The site on riboflavin synthase from Gemmatimonadota posed a problem of mixed chemistry: a binder had to cover a largely nonpolar helix and its neighbouring loops while accommodating the charged side chains and polar backbone groups around them. All structures and outcomes described here were model predictions, and experiments might show different effects.

The target sequence, possibly a single domain of the enzyme, was: MFTGLVEAVGRVEGVDRAAGGLKISITAPFADELSLGQSIAVDGACLTVSGAQETMFEVTAVPATLERTVAGRYESGTAVNLERALRVGARLDGHLVQGHVDGLGTYLGGDKGTEDRRLRFRLPDAVARVTIPQGSITLSGISLTVAALDDPDVCTVAVIPHTWDHTNLSRLSPGDPVNVEGDLIGKYVLKAQSPWLTGGGGSPSGAS

The starting binder, a minibinder of 69 residues, was: SDDEEEIERLQFRFMFERLERIFRKYPNTEDMIKEAREIIERIDDLSLDELEEQIIKVVEMLMEQARQQ

This is the structural model for those sequences.
């Protein structure tokens, strides 16, 4: 369980394909505090620490993770957003992220000014359907407020200077894929829309 | 399992608090805000199944409000 508040930007040192997935070595300022078996979000994907040293740790991304996330594109030098999992019993300060990436979005570009940056992303359909204006969305492990929705699947997020300066968002170019996780309430948006799960009483309309 | 229930209950609390904040950004949502706040106050008195029923109801209210804009 995570908050979507990135703790540090790590750097991929290398990747190694092994049985059962991709092993990824990452430099991080808190690597010496990590334990084997600990959960860590890497660009918002919850992964398990399989090795830890003074400045570097290792995770393994299984094939299902590689299909749904940007992890299959990692190479030496890639900047990644990092957040350690919340401990059992910890108090939450208002943002809850599971670390279960729903799919890939596409960065479309935006205003990269200094004060109130507005970035646009195309969302995977499953996330777009449950995204609510003024709600939350998690992009590359960053919890952000949806400032606007345009077309059925394009969202605009407003990014404050602190988030811009302390995450990998500034490294995006138009066309880049990003990990996307919908708001935790999104599953209840789906249940509210389903005729057999709620009183939604749907005749017919379901041609999509 | 007791830890799992406490985590799920915290997740519901967080979701209702966030829904309250979203409603505050829309006009004429005082009733929905009150509903969310009452659920938060009673969070420990409701079962996990009852909390799920309530969050679906509150989300339906939000979707209706968003559609009327």
């Amino acid at each position: 369980m995570f908050t979507g508040l990135v703790e540090a930007v790590g750097r991929v040192e290398g990747v190694d394909r092994a049985a059962g997935g991709l092993k990824i070595s990452i430099t991080a300022p808190f690597a010496d505090e990590l334990s084997l078996g600990q959960s860590i979000a890497v660009d918002g994907a919850c992964l398990t620490v399989s090795g830890a040293q003074e400045t570097m740790f290792e995770v393994t991304a299984v094939p299902a993770t590689l299909e749904r996330t940007v992890a299959g594109r990692y190479e030496s030098g890639t900047a990644v957003n990092l957040e350690r999992a919340l401990r059992v019993g910890a108090r939450l300060d208002g943002h809850l992220v599971q670390g279960h990436v729903d799919g890939l979005g596409t960065y479309l570009g935006g205003d990269k000014g200094t004060e109130d940056r507005r970035l646009r992303f195309r969302l995977p359909d499953a996330v777009a359907r449950v995204t609510i204006p003024q709600g939350s969305i998690t992009l590359s492990g960053i919890s952000l407020t949806v400032a606007a929705l345009d077309d059925p699947d394009v969202c605009t997020v407003a990014v404050i200077p602190h988030t811009w300066d302390h995450t990998n968002l500034s490294r995006l170019s138009p066309g880049d894929p990003v990990n996307v996780e919908g708001d935790l309430i999104g599953k209840y948006v789906l249940k509210a829309q389903s005729p057999w799960l709620t009183g939604g009483g749907g005749s017919p309309s379901g041609a999509s | 399992s007791d830890d799992e229930e406490e985590i799920e209950r915290l997740q519901f609390r967080f979701m209702f608090e966030r829904l309250e904040r979203i409603f505050r950004k829309y006009p004429n949502t005082e009733d929905m805000i009150k509903e969310a706040r009452e659920i938060i106050e009673r969070i420990d008195d409701l079962s996990l199944d009852e909390l799920e029923e309530q969050i679906i109801k509150v989300v339906e209210m939000l979707m209706e409000q968003a559609r009327q804009q």

The binder's first helix ran from target L96, past L184 and I185, to the strand holding Q134 to S136. Its third helix lay against target Y188 to Q193 and reached I132. Each trial edited the running best, initially this starting design.

## Trial 1: positions 14 and 25

F14L/K25E was flagged as probably neutral for affinity and was not kept. In the first helix, leucine preserved the phenylalanine's contact with target L96 and also reached L92. Glutamate lay against target Q134 as lysine had, which suggested that this contact did not require a positive charge.

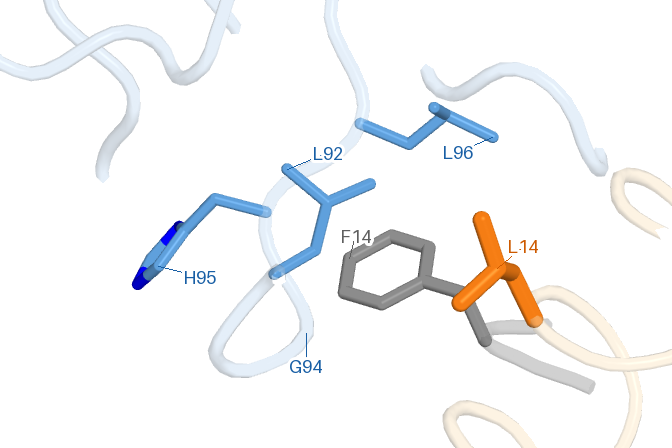
F14L beside target L92, G94, H95 and L96, with the old side chain gray, the new one orange and the target's residues blue. Throughout, dashed lines are the polar contacts of just the one model drawn; only those that persist from model to model count as bonds in the text.

## Trial 2: positions 25, 26 and 55

Grafting K25H/Y26L/I55Q onto the running best greatly loosened its predicted grip, and the edits were dropped. Binder K25 had touched target Q134, the loop residue Y26 had hydrogen-bonded to the backbone of target P133, and I55 in the third helix had rested on target Y188. The variant could not be placed reliably, so the loss could not be traced to any one edit.

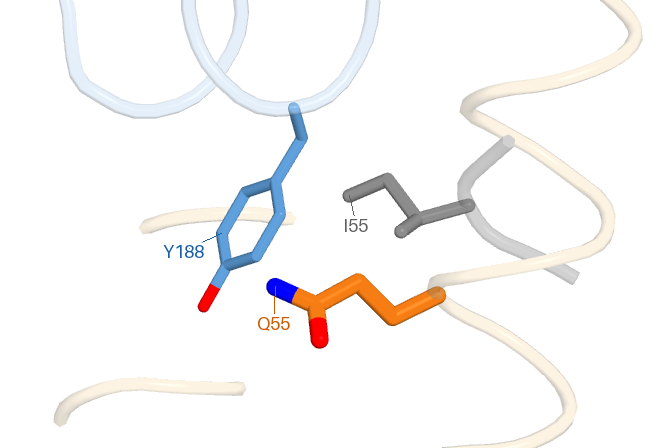
I55Q beside target Y188.

## Trial 3: positions 60 and 63

With E60R/M63L, predicted binding improved, and this variant became the running best. Arginine kept the glutamate's contact with target A192 and added a hydrogen bond to its backbone. Leucine took over the methionine's place against target V189 and Q193, while binder V59 newly reached A192. Together the edits appeared to seat the third helix more snugly.

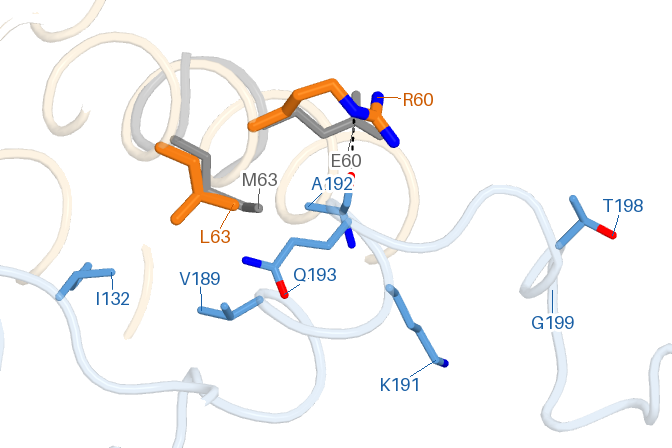
E60R and M63L near target V189, K191, A192 and Q193.

## Trial 4: positions 14, 26 and 60

F14L/Y26F/R60W signalled a possible loss of affinity and was set aside. Binder L14 retained target L96 but lost L92, which F14 now reached in the running best. F26, lacking a hydroxyl, lost the hydrogen bond to target P133. W60 gave up the bond to target A192 and only grazed that residue and L197. The added hydrophobicity apparently did not repay these losses.

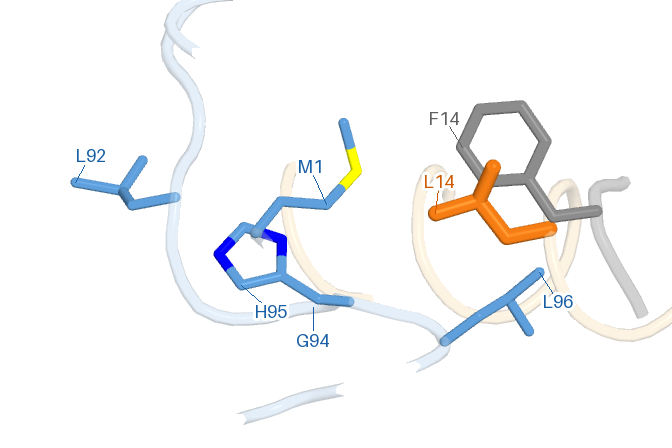
F14L near target M1, L92, H95 and L96.

## Trial 5: positions 14 and 52

Adding F14Y/E52D left the modelled grip about the same, and the running best stood. Tyrosine extended the phenylalanine's contacts to target H95 and L184 and hydrogen-bonded to the L96 backbone. Aspartate kept the salt bridge to target K191 and hydrogen-bonded to Y188, against which glutamate had only rested. Binder Y26, however, lost its hold on target P133 and Q134, possibly offsetting these gains.

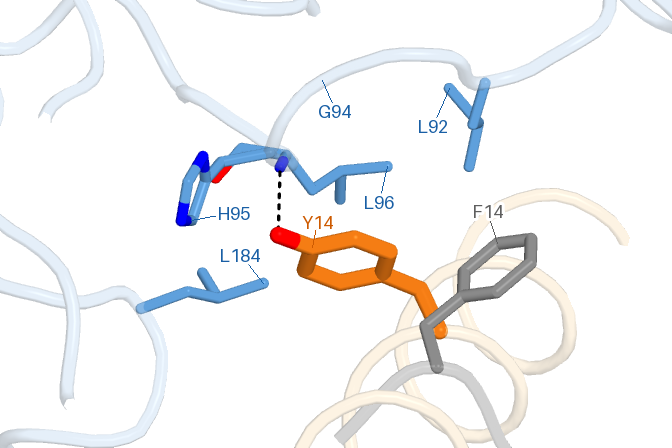
F14Y among target L92, H95, L96 and L184.

## Trial 6: positions 25 and 55

Under K25I/I55K, predicted binding deteriorated sharply, and neither edit was retained. The original side chains had touched target Q134 and Y188 respectively, but the variant had no dependable binding geometry. As in trial 2, a long polar residue had replaced binder I55 beside the target's aromatic ring, a plausible liability, although position 25 had again changed too.

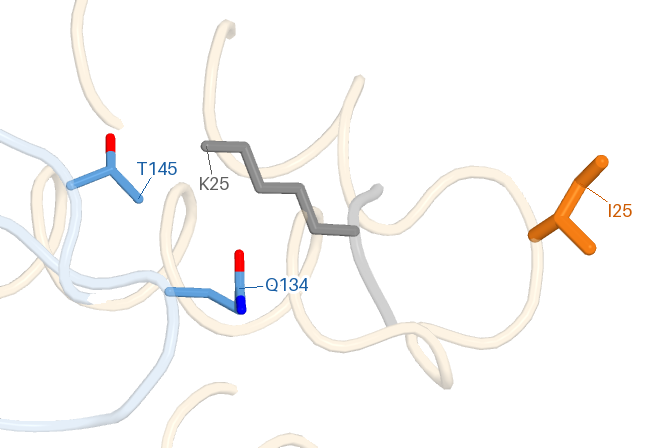
K25I near target Q134 and T145, with the variant laid onto the earlier design's pose.

## Trial 7: positions 26 and 59

Y26E/V59S was flagged for a large predicted loss of affinity and was discarded. Glutamate abandoned the tyrosine's contacts with target P133 and Q134. Valine had spanned target Y188, V189 and A192, whereas the smaller, polar serine touched only V189. Binder F12 and I22 also lost contacts, suggesting that the disturbance had spread to the first helix.

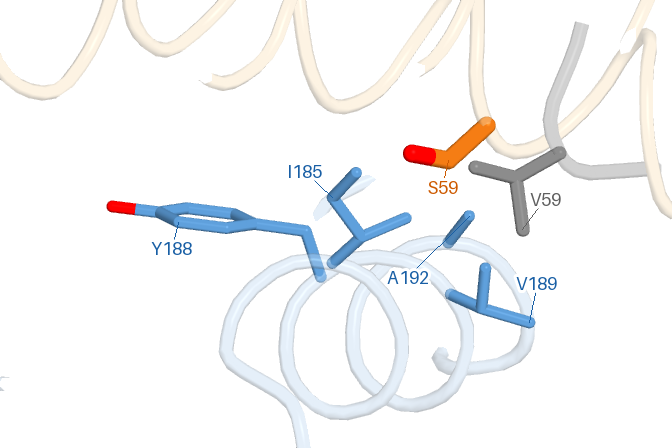
V59S near target I185, Y188, V189 and A192.

## Trial 8: positions 12 and 14

Grafting on F12P/F14N severely weakened the predicted grip, and the pair was rejected. The edits removed the binder rings that had met target Y188 at position 12 and L92 and L96 at position 14. No credible complex emerged. Proline, which cannot donate a backbone hydrogen bond, may also have distorted the first helix.

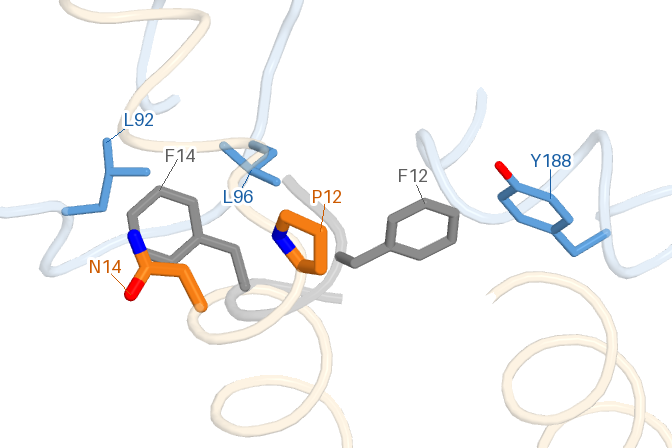
F12P and F14N near target L92, L96 and Y188, with the variant laid onto the earlier design's pose.

## Trial 9: positions 14 and 55

For F14Y/I55A, computed binding declined, so the running best was unchanged. This time the tyrosine touched only target L96, losing L92 and forming no hydrogen bond. Alanine still met target Y188, but binder V59 lost A192. The contrast with trial 5 suggested that the tyrosine's contacts depended on the surrounding sequence.

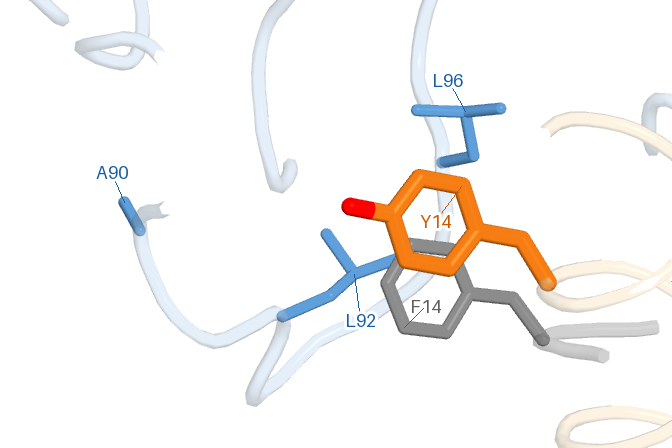
F14Y near target A90, L92 and L96.

## Trial 10: positions 18 and 19

R18I/L19K pointed to a major drop in predicted affinity and was not carried forward. Binder R18 had formed a salt bridge with target D183, and both R18 and L19 had lain against target I185. The variant's placement was too uncertain to read. Isoleucine could offer no polar bond, and lysine probably brought an unpaired charge to a nonpolar surface.

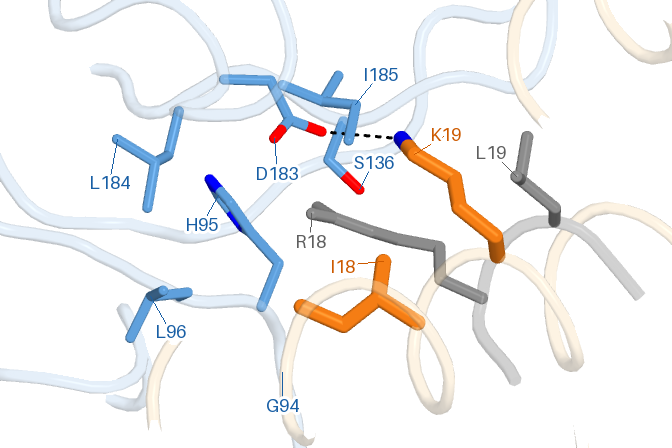
R18I and L19K near target S136, D183, L184 and I185.

## Trial 11: positions 14, 55 and 56

Introducing F14E/I55L/I56L loosened the modelled grip, and the edits were dropped. Glutamate traded target L92 for H95 while keeping L96. Both leucines preserved the isoleucines' contacts with the target helix, and L56 added Y188. The binder shifted, however: its I7 and Q11 gained target M1, while its I22 left Q134 and G135 and its Y26 lost the bond to P133.

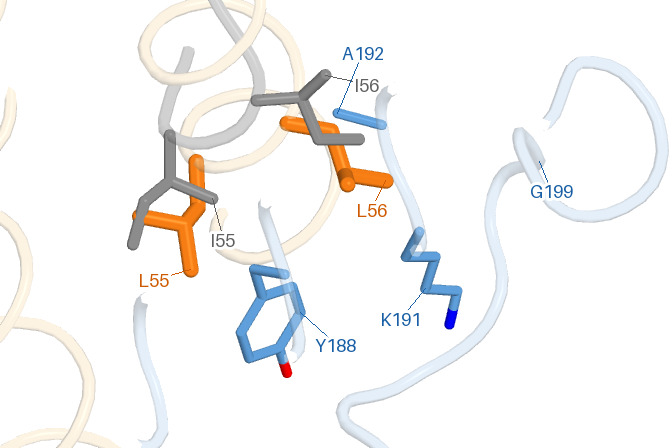
I55L and I56L near target Y188, K191 and A192.

## Trial 12: positions 25 and 26

With K25S/Y26S, predicted binding remained about the same, and the running best stood. Neither serine maintained the earlier contacts with target P133 and Q134. Binder I22 also disengaged, while binder Q11 gained target M1. This edge of the interface therefore seemed dispensable, which cast suspicion on I55Q in trial 2 and V59S in trial 7.

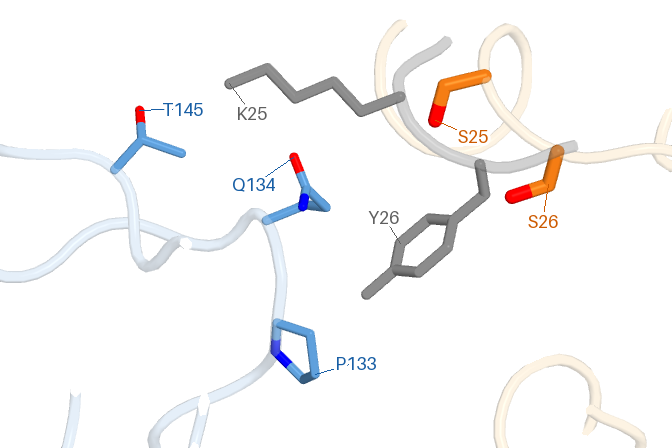
K25S and Y26S near target P133, Q134 and T145.

## Trial 13: positions 11 and 14

Q11M/F14Y was flagged for a predicted gain in affinity and became the running best. Glutamine had only brushed target M1 and L96, whereas the flexible, nonpolar methionine settled against M1 and L184. Tyrosine exchanged target L92 for H95 and L184 and again bonded to the L96 backbone. Because F14Y had brought no gain with its earlier partners, methionine probably mattered, alone or in concert with it.

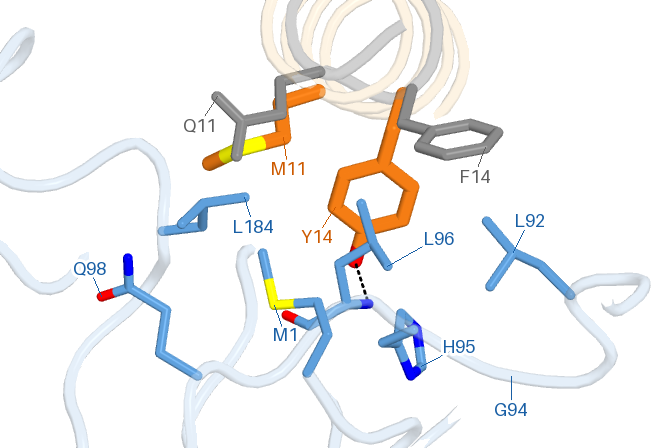
Q11M and F14Y among target M1, H95, L96 and L184.

## Trial 14: positions 15, 25 and 55

Grafting M15I/K25L/I55A onto the running best weakened its predicted grip, and the variant was set aside. Binder M15 had spanned target L184, I185 and Y188, but the shorter isoleucine reached only Y188, which A55 also still touched. Binder L25 and I22 lost target Q134. New contacts from the start of the first helix to target M1 and V88 apparently did not compensate.

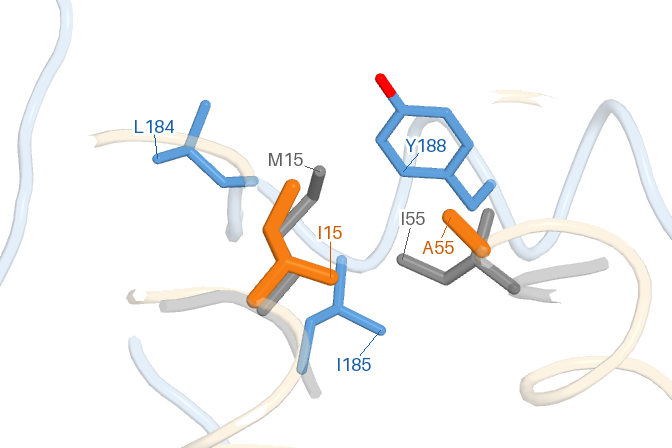
M15I and I55A near target L184, I185 and Y188.

## Trial 15: positions 62 and 63

Under L62M/L63F, computed binding deteriorated markedly, and both edits were discarded. Methionine lost the leucine's contact with target I132. Phenylalanine added target A192 to V189 and Q193, yet binder F12 came away from target Y188. The larger ring may have altered how the helices sat, although the contacts did not fully explain so large a loss.

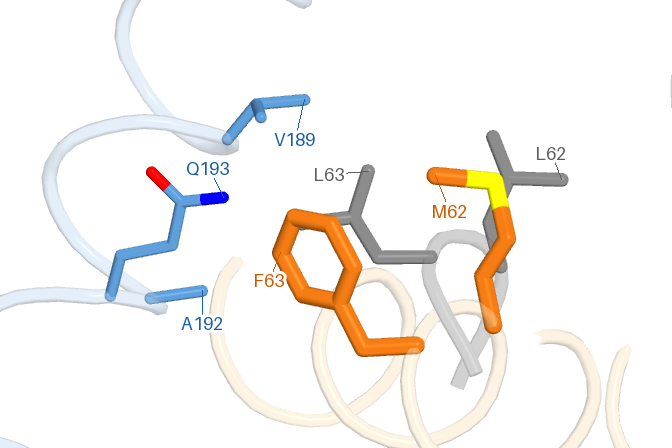
L62M and L63F near target V189, A192 and Q193, with the old binder laid onto the new pose.

## Trial 16: positions 15, 18 and 55

M15I/R18E/I55A signalled a possible affinity gain and became the running best. Binder I15 and A55 met target Y188 as in trial 14. Glutamate forfeited the arginine's salt bridge and sat near the like charge of target D183, but hydrogen-bonded to target H95 and S136. Binder R21 newly bonded to target S136 and the Q134 backbone, and binder I22 regained G135. This polar network plausibly outweighed the repulsion, though the variant also differed from trial 14 in keeping K25.

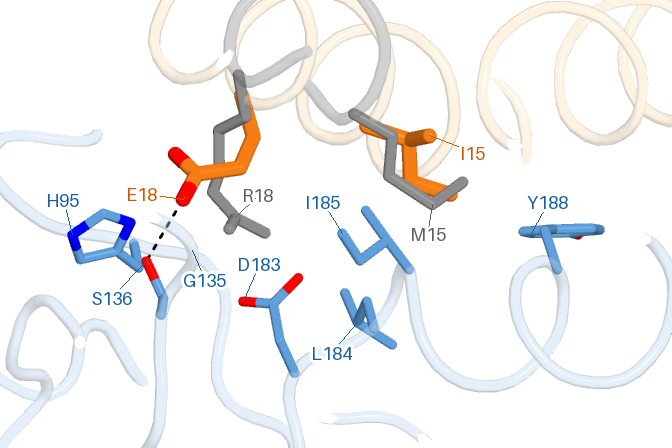
M15I and R18E near target H95, S136, D183, I185 and Y188.

## Trial 17: positions 52 and 66

Adding E52D/A66I tightened the predicted grip, and both edits were carried forward. Aspartate preserved the contact with target Y188 and the salt bridge to K191, and added a hydrogen bond to Y188. Alanine had scarcely reached target I132, whereas isoleucine covered both I132 and P133, although binder L63 lost I132 and binder I56 lost A192. Since E52D had featured in the neutral trial 5, the larger nonpolar side chain was a likely, though unproven, contributor.

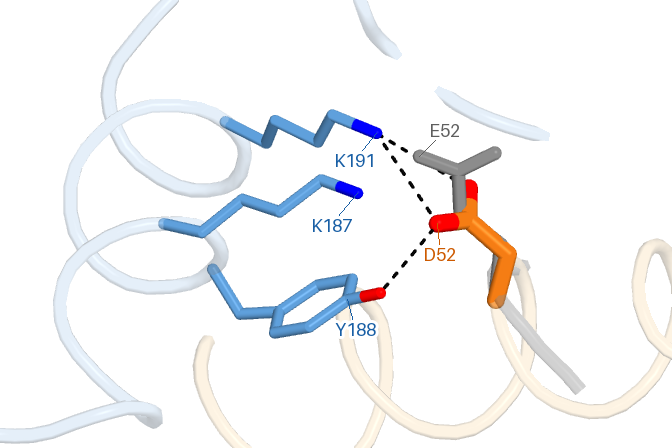
E52D beside target K187, Y188 and K191.

## Trial 18: positions 15 and 66

For I15R/I66Y, predicted binding fell steeply, and the running best was retained. Binder I15 had lain against target I185 and Y188, and binder I66 against I132 and P133. The variant found no convincing position on the target. Arginine may have buried a charge at the nonpolar centre, and tyrosine may have been too bulky for its site.

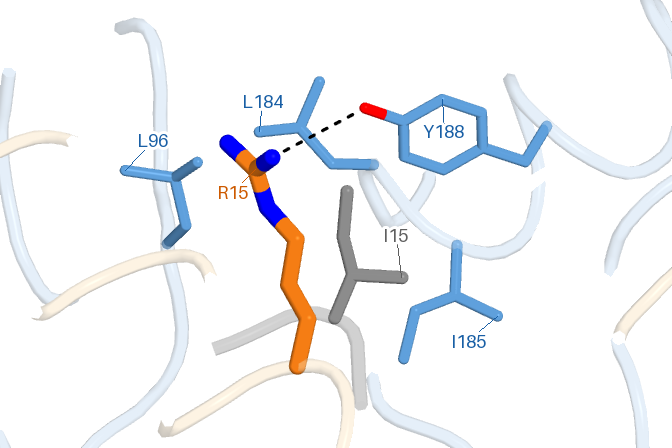
I15R near target L96, L184, I185 and Y188.

## What the predictions favored

The best design came from trial 17 and was predicted to bind far better than the start, with a confidently modelled interface. It carried Q11M/F14Y/M15I/R18E/E52D/I55A/E60R/M63L/A66I.

Its sequence was: SDDEEEIERLMFRYIFEELERIFRKYPNTEDMIKEAREIIERIDDLSLDELDEQAIKVVRMLLEQIRQQ

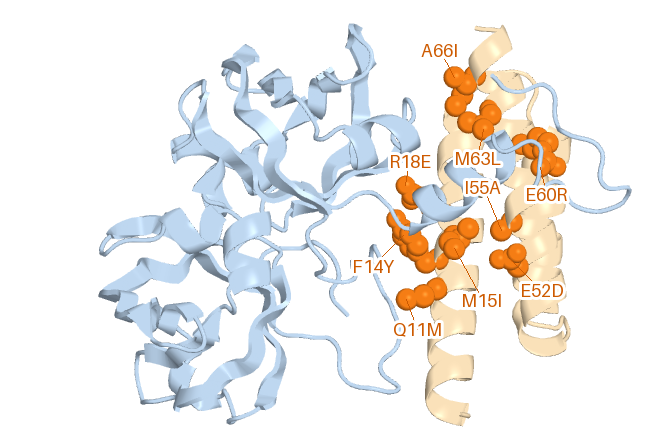
The whole final complex, with the target pale blue, the binder pale orange and the side chains that differ from the start as orange spheres.

The predictions favored a nonpolar core around target I185, Y188 and V189, supplied by binder F12, I15, L19, A55, I56, V59 and L63. On one flank, they favored methionine at binder position 11 with tyrosine at 14, covering target M1, H95, L96 and L184; in the final model the tyrosine's hydrogen bond went to target D183. On the other, they favored aliphatic side chains at binder positions 62 and 66 against target I132.

Polar groups were favored where they found partners: binder D52 with target Y188 and K191, binder E18 with target S136, and binder R21 with the Q134 backbone. Binder R60 still touched target A192 but no longer bonded to it. Binder positions 25 and 26 tolerated serines and appeared less essential.

The changes to avoid, judging from the largest predicted losses, were polar or charged residues at binder positions 15, 19, 55 and 59, proline in the first helix, and aromatic bulk at 63 or 66. Each was tested alongside other edits, so these preferences remained inferences about combinations.